Reading a Binder Interface on a DUF4398 Protein

Target, the DUF4398 domain-containing protein from Pseudomonas: MNIQRITSRARFSVGTLVIAAALSACAGAPIPDQQVSLSKDVVNRAVSAEAPQYAPLEMQAAQDKMFLIERALGEKNYPQARLLAEQIEVDANLAERKARTLK
Starting binder, a minibinder of 88 residues: SELEEELDIFILEIETAANQIVLRNGDGNPERFSKLVKIYREFRKEIEDLEYFLEEGDPDEEELELIEESGARAFEEFLERVAEVVAA

Folding the sequences together gives this model.
């Protein structure tokens, strides 16, 4: 098995995708309850996989953002709270993967 | 097996790269980042299916090659979709 093929196979095909633009009237953004709840679930799953031991940088990044969500929610900055929640999900997913692979 | 361990590392590497690409290209724009996260979730679901087969399926050499090809193809599609969002 030739692992070095990975980088040589990451080629882009130029494809044209026409996506119909959705009209977005900016009424206030919704409270991101589902995204916040998901982010907490992913962090808990990463902790259960021992990610603080095996992926401390990713766990630290996720935990730092958890403090910022509370501020964003208190300011009713729901787009920012959603952004933070989704960033936590991405960080914690990698933390869990690292823990499962490296443990 | 040693080949299975090498594939586990390969899968970790492409998931790590996907993670970094999504986080780096979010730019604090919530709508763009949500599009990138959707693409990331679809990629991650494919990777989870491959990892499950690798860890639970006791794959032979032909099946290991299929896992590698499927992972590489999933990552190429991820890159293409991210590039489309970033270029828009």
């Amino acid at each position: 098995m030739n692992i070095q093929r990975i980088t040589s196979r990451a080629r882009f095909s130029v494809g044209t995708l026409v996506i119909a633009a959705a009209l977005s009237a900016c009424a206030g953004a919704p409270i991101p309850d589902q995204q916040v709840s998901l982010s907490k679930d992913v962090v808990n799953r990463a902790v259960s996989a021992e990610a603080p031991q095996y992926a401390p940088l990713e766990m630290q990044a996720a935990q730092d953002k958890m403090f910022l969500i509370e501020r964003a929610l208190g300011e009713k900055n729901y787009p920012q709270a959603r952004l933070l929640a989704e960033q936590i999900e991405v960080d914690a997913n990698l933390a869990e993967r690292k823990a499962r692979t490296l443990k | 097996s040693e080949l299975e361990e090498e594939l586990d590392i390969f899968i970790l590497e492409i998931e790590t790269a996907a993670n970094q690409i999504v986080l780096r290209n979010g730019d604090g724009n919530p709508e763009r980042f949500s599009k990138l996260v959707k693409i990331y979730r679809e990629f991650r679901k494919e990777i989870e299916d491959l990892e499950y087969f690798l860890e639970e399926g006791d794959p032979d050499e032909e099946e290991l090659e299929l896992i590698e090809e499927s992972g590489a193809r999933a990552f190429e599609e991820f890159l293409e979709r991210v590039a489309e969002v970033v270029a828009a």

The site lies on target helices, where the nonpolar residues L83, V90 and L94 sit among the basic R45, R97, K98 and R100 and the acidic E86, E89 and E96. The binder meets it with its first two helices. On helix 1, L12 rests against target R97, K98 and T101, E15 forms a salt bridge with R97, N19 hydrogen-bonds to the backbone of V90, and L23 covers Q87 and V90. On helix 2, P30 and F33 cover L83, S34 hydrogen-bonds to R82 and E86, Y40 contacts V90 and N93, R41 pairs with E89, R44 pairs with E96, and E51 forms a second salt bridge with R97.

Every structure and outcome here is a computer estimate; none has been measured. Each candidate is compared with the working design, which it replaces only if it is predicted to be better.

What happens when the first candidate brings E6F + E65K, one mutation on helix 1 and one on helix 3? The pair is predicted to be harmless, with no real change, and the working design stays as it was. Neither E6 nor E65 has a steady contact with the target, and neither F6 nor K65 gains one. That probably explains the flat result: these positions lie outside the working interface.

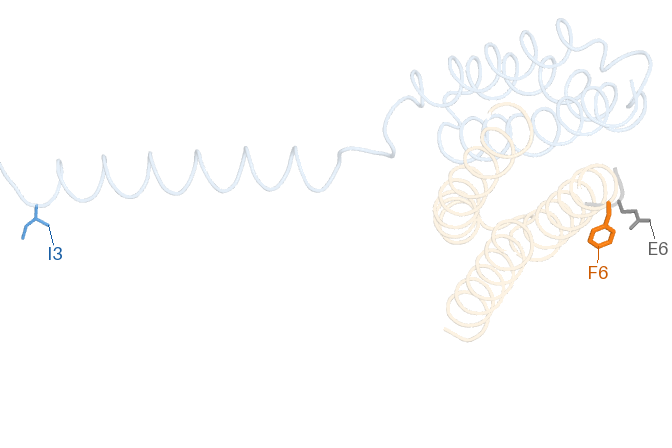
Close-up of E6F near target residue I3, with the old side chain gray, the new one orange and the target blue. In every panel, a dashed line is a polar contact in that particular model; the description keeps to bonds found in a majority of the models.

How does the interface respond to L12H + R44L, on helices 1 and 2? This candidate underperforms in silico by a wide margin and is set aside. In the working design, L12 lies against R97, K98 and T101, while R44 pairs with E96 but sits near the like charge of R97. The model finds no trustworthy placement for the new binder, so its contacts cannot be read. One plausible factor is that polar H12 suits L12's nonpolar role poorly, though the two mutations are not separated.

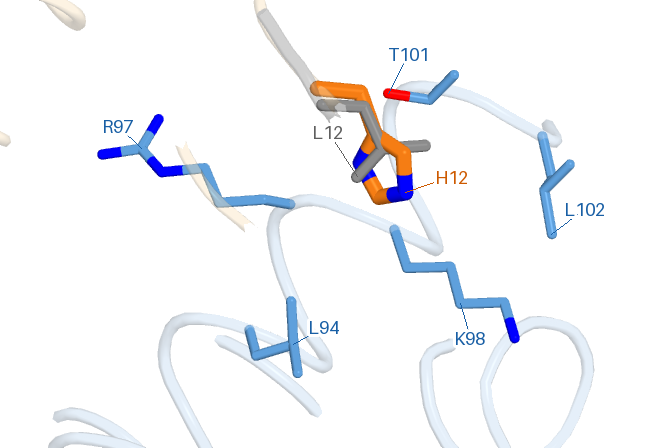
Close-up of L12H with target residues L94, R97, K98, T101 and L102.

What do E5Q + L23M do, both on helix 1? Predicted affinity rises, and both mutations are carried forward. Position 5 has no steady target contact before or after. M23 keeps L23's contacts with Q87 and V90, as one nonpolar side chain replaces another. Elsewhere, I11 now reaches R97, N19 hydrogen-bonds to D91 and R44 hydrogen-bonds to N93, while T16 loses L94. The contacts do not show which mutation matters more.

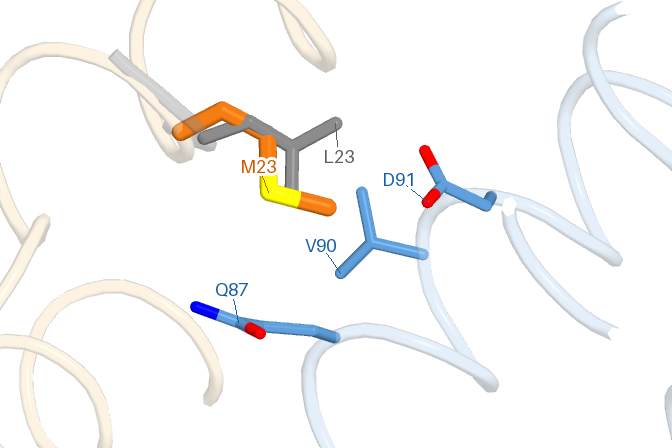
Close-up of L23M with target residues Q87, V90 and D91.

Can the working design take L12M + F33L + S34K + I47V, spread over helices 1 and 2? Predicted affinity falls sharply, and none of the four is kept. Before the change, F33 covers L83, E86 and Q87, S34 hydrogen-bonds to R82 and E86, and I47 only grazes R97. The new binder has no dependable modelled position. K34 would put a positive charge where S34 meets R82, which may hurt, but the blame cannot be divided among four mutations.

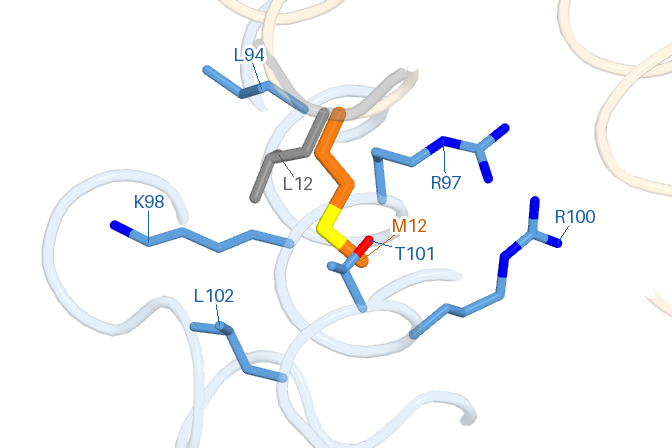
Close-up of L12M, laid onto the earlier design's pose, with target residues L94, R97, K98, R100, T101 and L102.

What follows from L12F + P30L + E31Y + R41H? The combination is predicted to be very harmful, and the working design stands. L12 again gives up its place beside R97, K98 and T101, P30 its contact with L83, and R41 its salt bridge with E89; E31 had no steady contact to lose. No reliable pose emerges. Histidine is a weaker positive partner for E89 than arginine, which may contribute, but no single mutation is isolated.

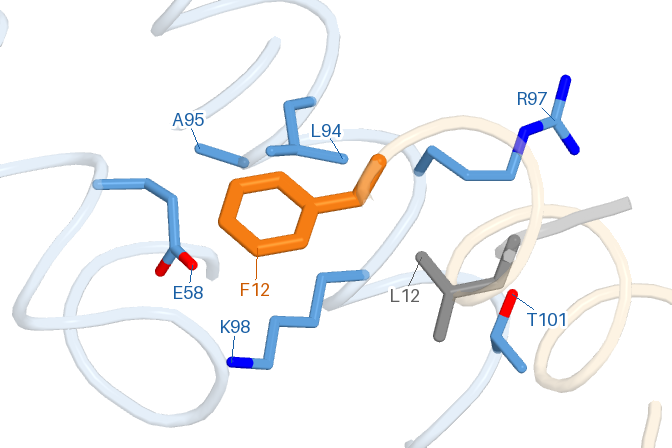
Close-up of L12F, laid onto the earlier design's pose, with target residues E58, L94, A95, R97, K98 and T101.

How does the site receive E15Y + F33T + S34K + R41L? The modelled interface deteriorates badly, and the working design is unchanged. Two charged partners are removed, E15 from R97 and R41 from E89, and the large aromatic F33 over L83, E86 and Q87 becomes a small polar threonine. The binder can no longer be placed with confidence. Losing both charge pairs at once is a likely part of the problem, though not a proven one.

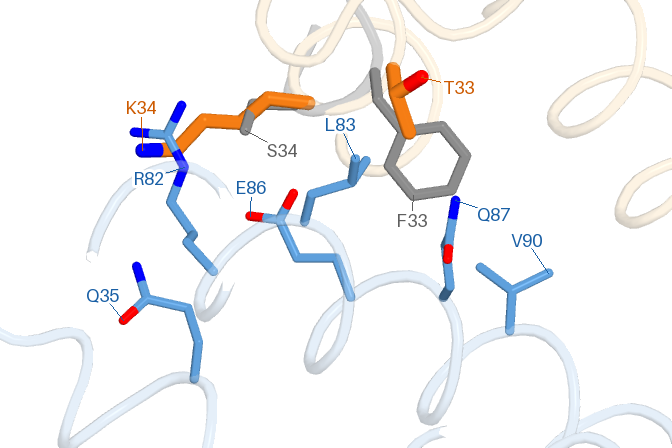
Close-up of F33T and S34K, laid onto the earlier design's pose, with target residues Q35, R82, L83, E86, Q87 and V90.

What about the smaller set E15D + P30V? It underperforms in silico, again heavily, and is dropped. E15 forms the salt bridge with R97, and D15 keeps the negative charge on a shorter side chain. P30, at the start of helix 2, touches L83, and V30 is also nonpolar. Both swaps look conservative, the candidate has no trustworthy pose, and the contacts do not explain the size of the loss.

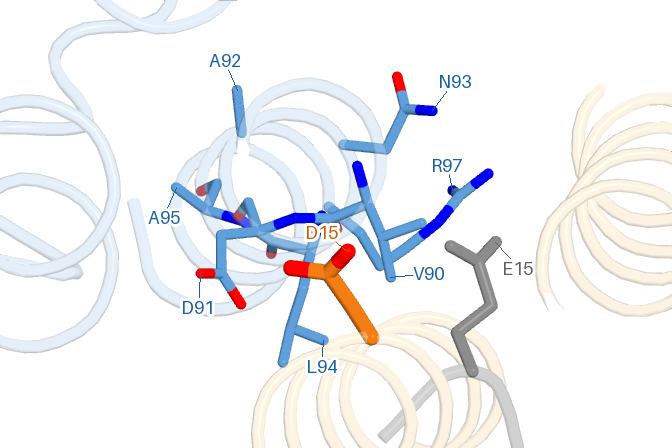
Close-up of E15D, laid onto the earlier design's pose, with target residues V90, D91, A92, N93, L94, A95 and R97.

What becomes of E15D + G26K + R44V + E55R, which brings D15 back in other company? The modelled interface improves, and all four mutations join the working design. D15 keeps the salt bridge with R97 and adds contact with L94. K26, in the loop between helices 1 and 2, lies against Q87, and R55 hydrogen-bonds to T101. V44 gives up R44's hydrogen bond to N93 but also removes a positive charge close to R45, which may help. E48 now forms a salt bridge with R45, and I47 meets R97. The gain belongs to the set, not to any one member.

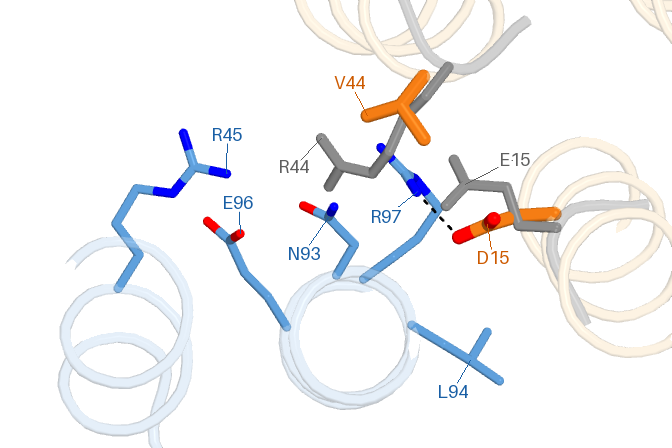
Close-up of E15D and R44V with target residues R45, N93, L94, E96 and R97.

How does D8E + D15F + K26E + E51K fare? Predicted affinity decreases by a large amount, and the working design is retained. F15 still touches R97, along with N93, but its salt bridge is gone. K51 also stays beside R97, now as a like charge. E26 gains a salt bridge with K65, and E8 merely brushes T101, as D8 did. The likeliest reason is that R97 loses both of its acidic partners together.

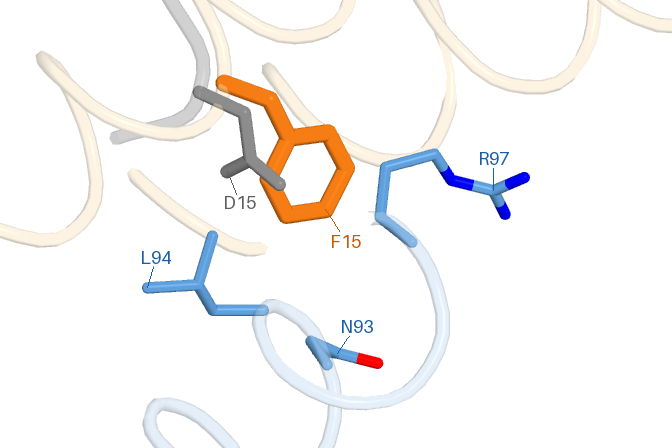
Close-up of D15F with target residues N93, L94 and R97.

What is the effect of L12N + R55D? The pair is predicted to be strongly harmful and is not adopted. N12 only skims R97, K98 and T101, where L12 made firm contact, and D55 loses R55's hydrogen bond to T101. The weakened contact at position 12 fits the exchange of a nonpolar side chain for a polar one, although D55 may share the cost.

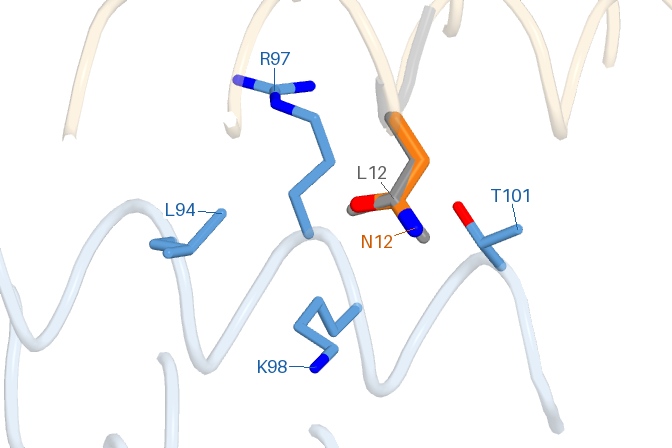
Close-up of L12N with target residues L94, R97, K98 and T101.

Can polar contacts stand in for nonpolar ones in M23Q + E51K? This candidate underperforms in silico, and the working design holds. Q23 hydrogen-bonds to D91 and to the backbone of Q87, but M23's contact with V90 is lost. K51 only grazes R97 and T101, without E51's salt bridge. The positive charge of K51 is a poor match for R97, so it probably contributes, while the share due to Q23 stays open.

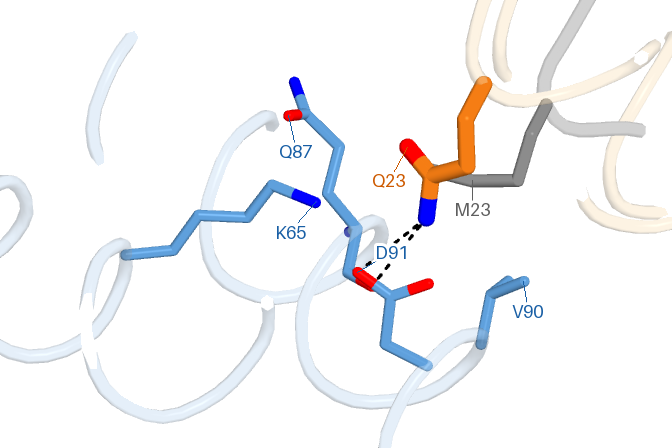
Close-up of M23Q with target residues K65, Q87, V90 and D91.

What do L12S + M23E do to helix 1? Predicted affinity falls, and neither mutation is kept. S12 swaps L12's contacts with R97, K98 and T101 for a single hydrogen bond to T101. E23 still touches V90 but no longer Q87. Both mutations replace nonpolar side chains with polar or charged ones, a plausible reason for the loss. On helix 2, V37 also loses V90, and E51 and I47 lose their packing against R97.

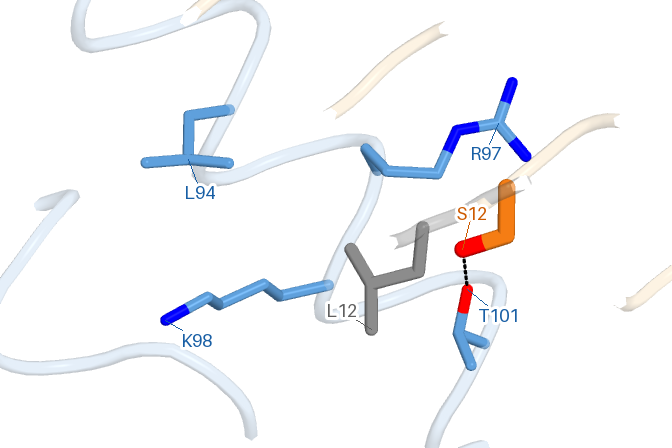
Close-up of L12S with target residues L94, R97, K98 and T101.

How does the design respond to M23S + Y40L + E48D + E51L? The combination is predicted to be very harmful, and the working design carries on. M23 covers Q87 and V90, Y40 covers V90 and N93, E48 pairs with R45, and E51 pairs with R97. No believable placement remains once all four change. L51 cannot form the salt bridge with R97, one likely cost among several that cannot be told apart.

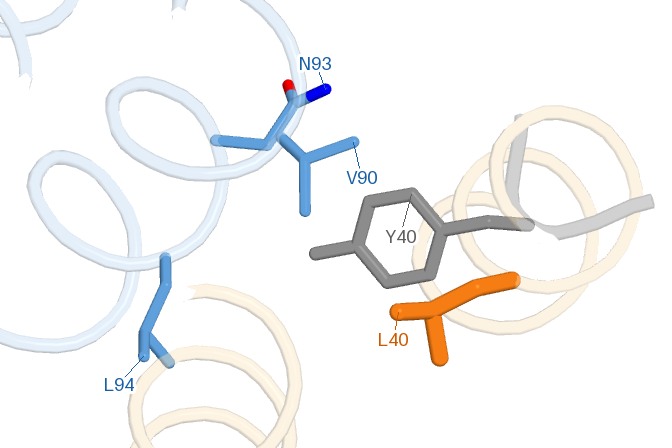
Close-up of Y40L, laid onto the earlier design's pose, with target residues V90, N93 and L94.

Does more bulk pay in D15Q + N19F + P30V + Y40V? The modelled interface deteriorates, and the working design does not change. F19 touches V90, N93, L94 and R97 but gives up N19's hydrogen bond to the V90 backbone. Q15 keeps a hydrogen bond to R97 without the salt bridge. V30 still meets L83, whereas V40 loses Y40's contacts with V90 and N93. Valine is much smaller than tyrosine, which may explain the gap at position 40.

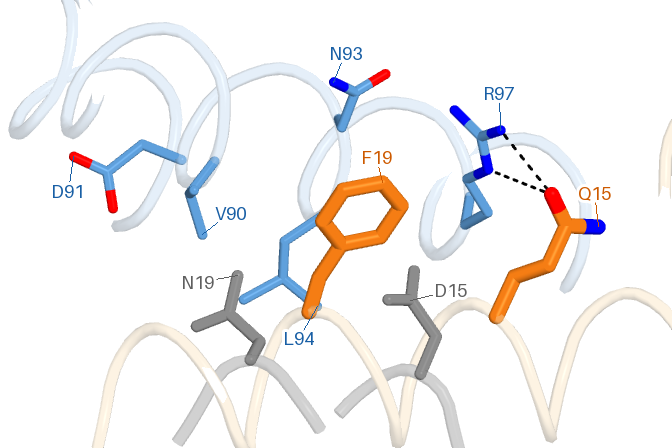
Close-up of N19F and D15Q with target residues V90, D91, N93, L94 and R97.

What comes of I9L + N19Q + M23I + R73E? Predicted affinity drops steeply, and all four are discarded. I9 only brushes T101 and R73 has no steady contact, but N19 and M23 both sit at the center of the helix 1 surface, around V90. The changes there look mild on paper, yet the model cannot settle the binder on the target, and the contacts do not say why.

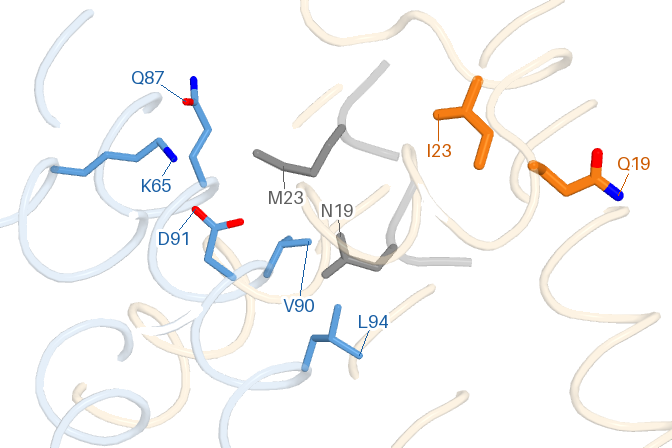
Close-up of N19Q and M23I, laid onto the earlier design's pose, with target residues K65, Q87, V90, D91 and L94.

Can I9Y + V37A + E51A + R55E balance one another? Taken together they are predicted to be harmless, about level with the working design, which is therefore kept. Y9 gains contact with T101 and L102. A37 and A51 leave only light touches, on E86 and V90 and on R97 respectively, and D15 loses its salt bridge with R97. E55, however, forms a new one with R97. That acid may offset the losses, a reading the contacts allow but do not prove.

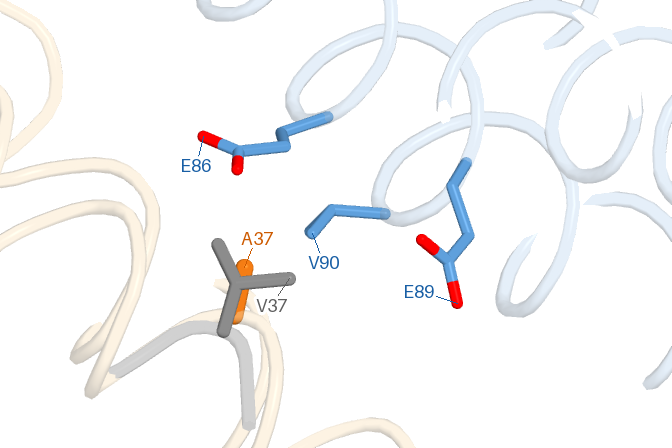
Close-up of V37A with target residues E86, E89 and V90.

What changes with K26L + E48Q? The candidate underperforms in silico and goes no further. L26 touches both L83 and Q87, more than K26 did, so contact alone does not rescue the design. Q48 only grazes R45, N93, E96 and R97. Being neutral, it cannot keep E48's salt bridge with R45, a probable part of the loss.

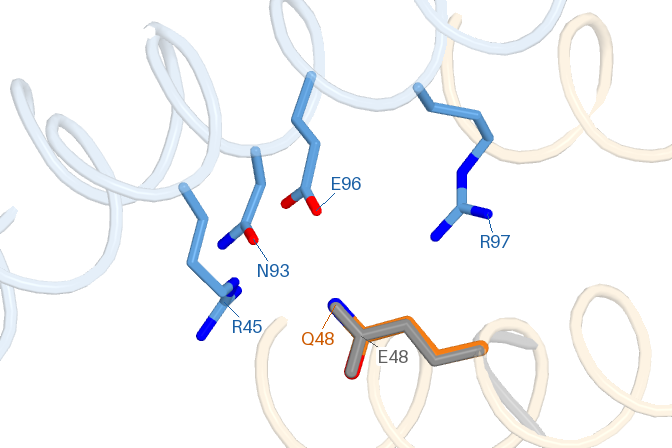
Close-up of E48Q, with the old binder laid onto the new pose, and target residues R45, N93, E96 and R97.

And what do K26H + R55D bring? Predicted affinity decreases, and the working design remains. H26 hydrogen-bonds to Q87, so that neighbor is not lost, but D55 has no steady contact where R55 reached T101. Farther along helix 2, V37 loses E86 and V90, and E48 loses its salt bridge with R45. These losses may outweigh the new hydrogen bonds from D15 to N93 and from N19 to D91.

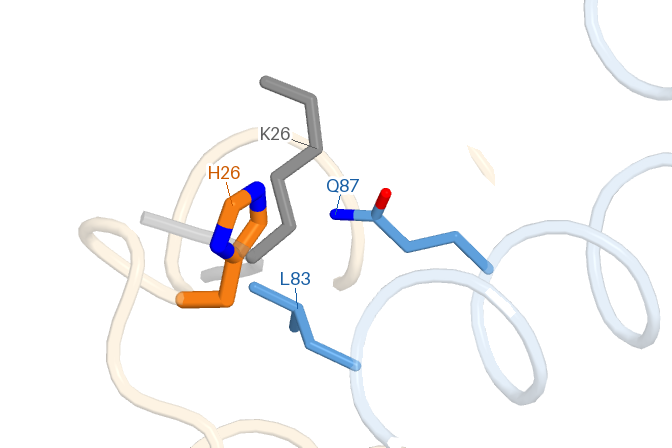
Close-up of K26H with target residues L83 and Q87.

The overall best is thus the working design carrying E5Q, L23M, E15D, G26K, R44V and E55R, and it is predicted to outperform the starting binder.

Final binder: SELEQELDIFILEIDTAANQIVMRNKDGNPERFSKLVKIYREFVKEIEDLEYFLREGDPDEEELELIEESGARAFEEFLERVAEVVAA

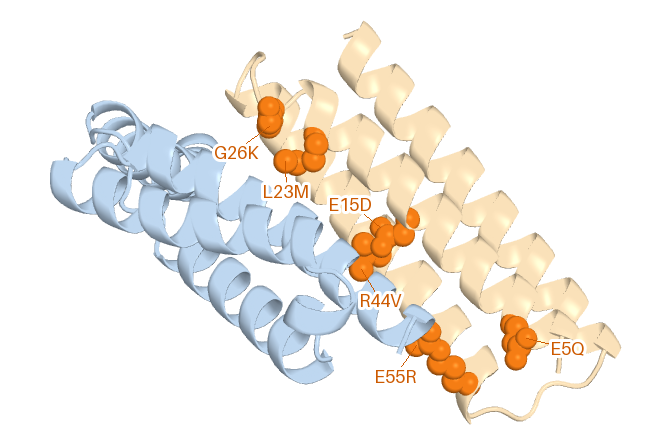
The whole final complex, with the target pale blue, the binder pale orange and the side chains that differ from the start shown as orange spheres.

What, then, does this target want from a binder? The predictions favor an acid facing R97. At position 15 both E and D appear in favored designs, while Y, F and Q appear only in losing sets. At position 51 the predictions favor E; K and L occur only in losing sets, and A is tolerated in a set where E55 supplies another acid. Position 12 favors leucine against R97, K98 and T101: H, M, F, N and S all come with losses, though never alone. Position 23 favors a nonpolar L or M over Q87 and V90, while Q, E, S and I all sit in losing sets.

On helix 2, the predictions favor keeping aromatic F33 and Y40, small polar S34, R41 for E89, and E48 for R45. N19 is also best left alone. Position 44 accepts valine, and position 26 accepts lysine, within the same improved set. At position 55, R reaches T101 and E can reach R97, but D does neither. The main things to avoid are a positive charge at 51 and polar replacements at 12. Most mutations were tried in groups, so these are leanings to test, not settled rules.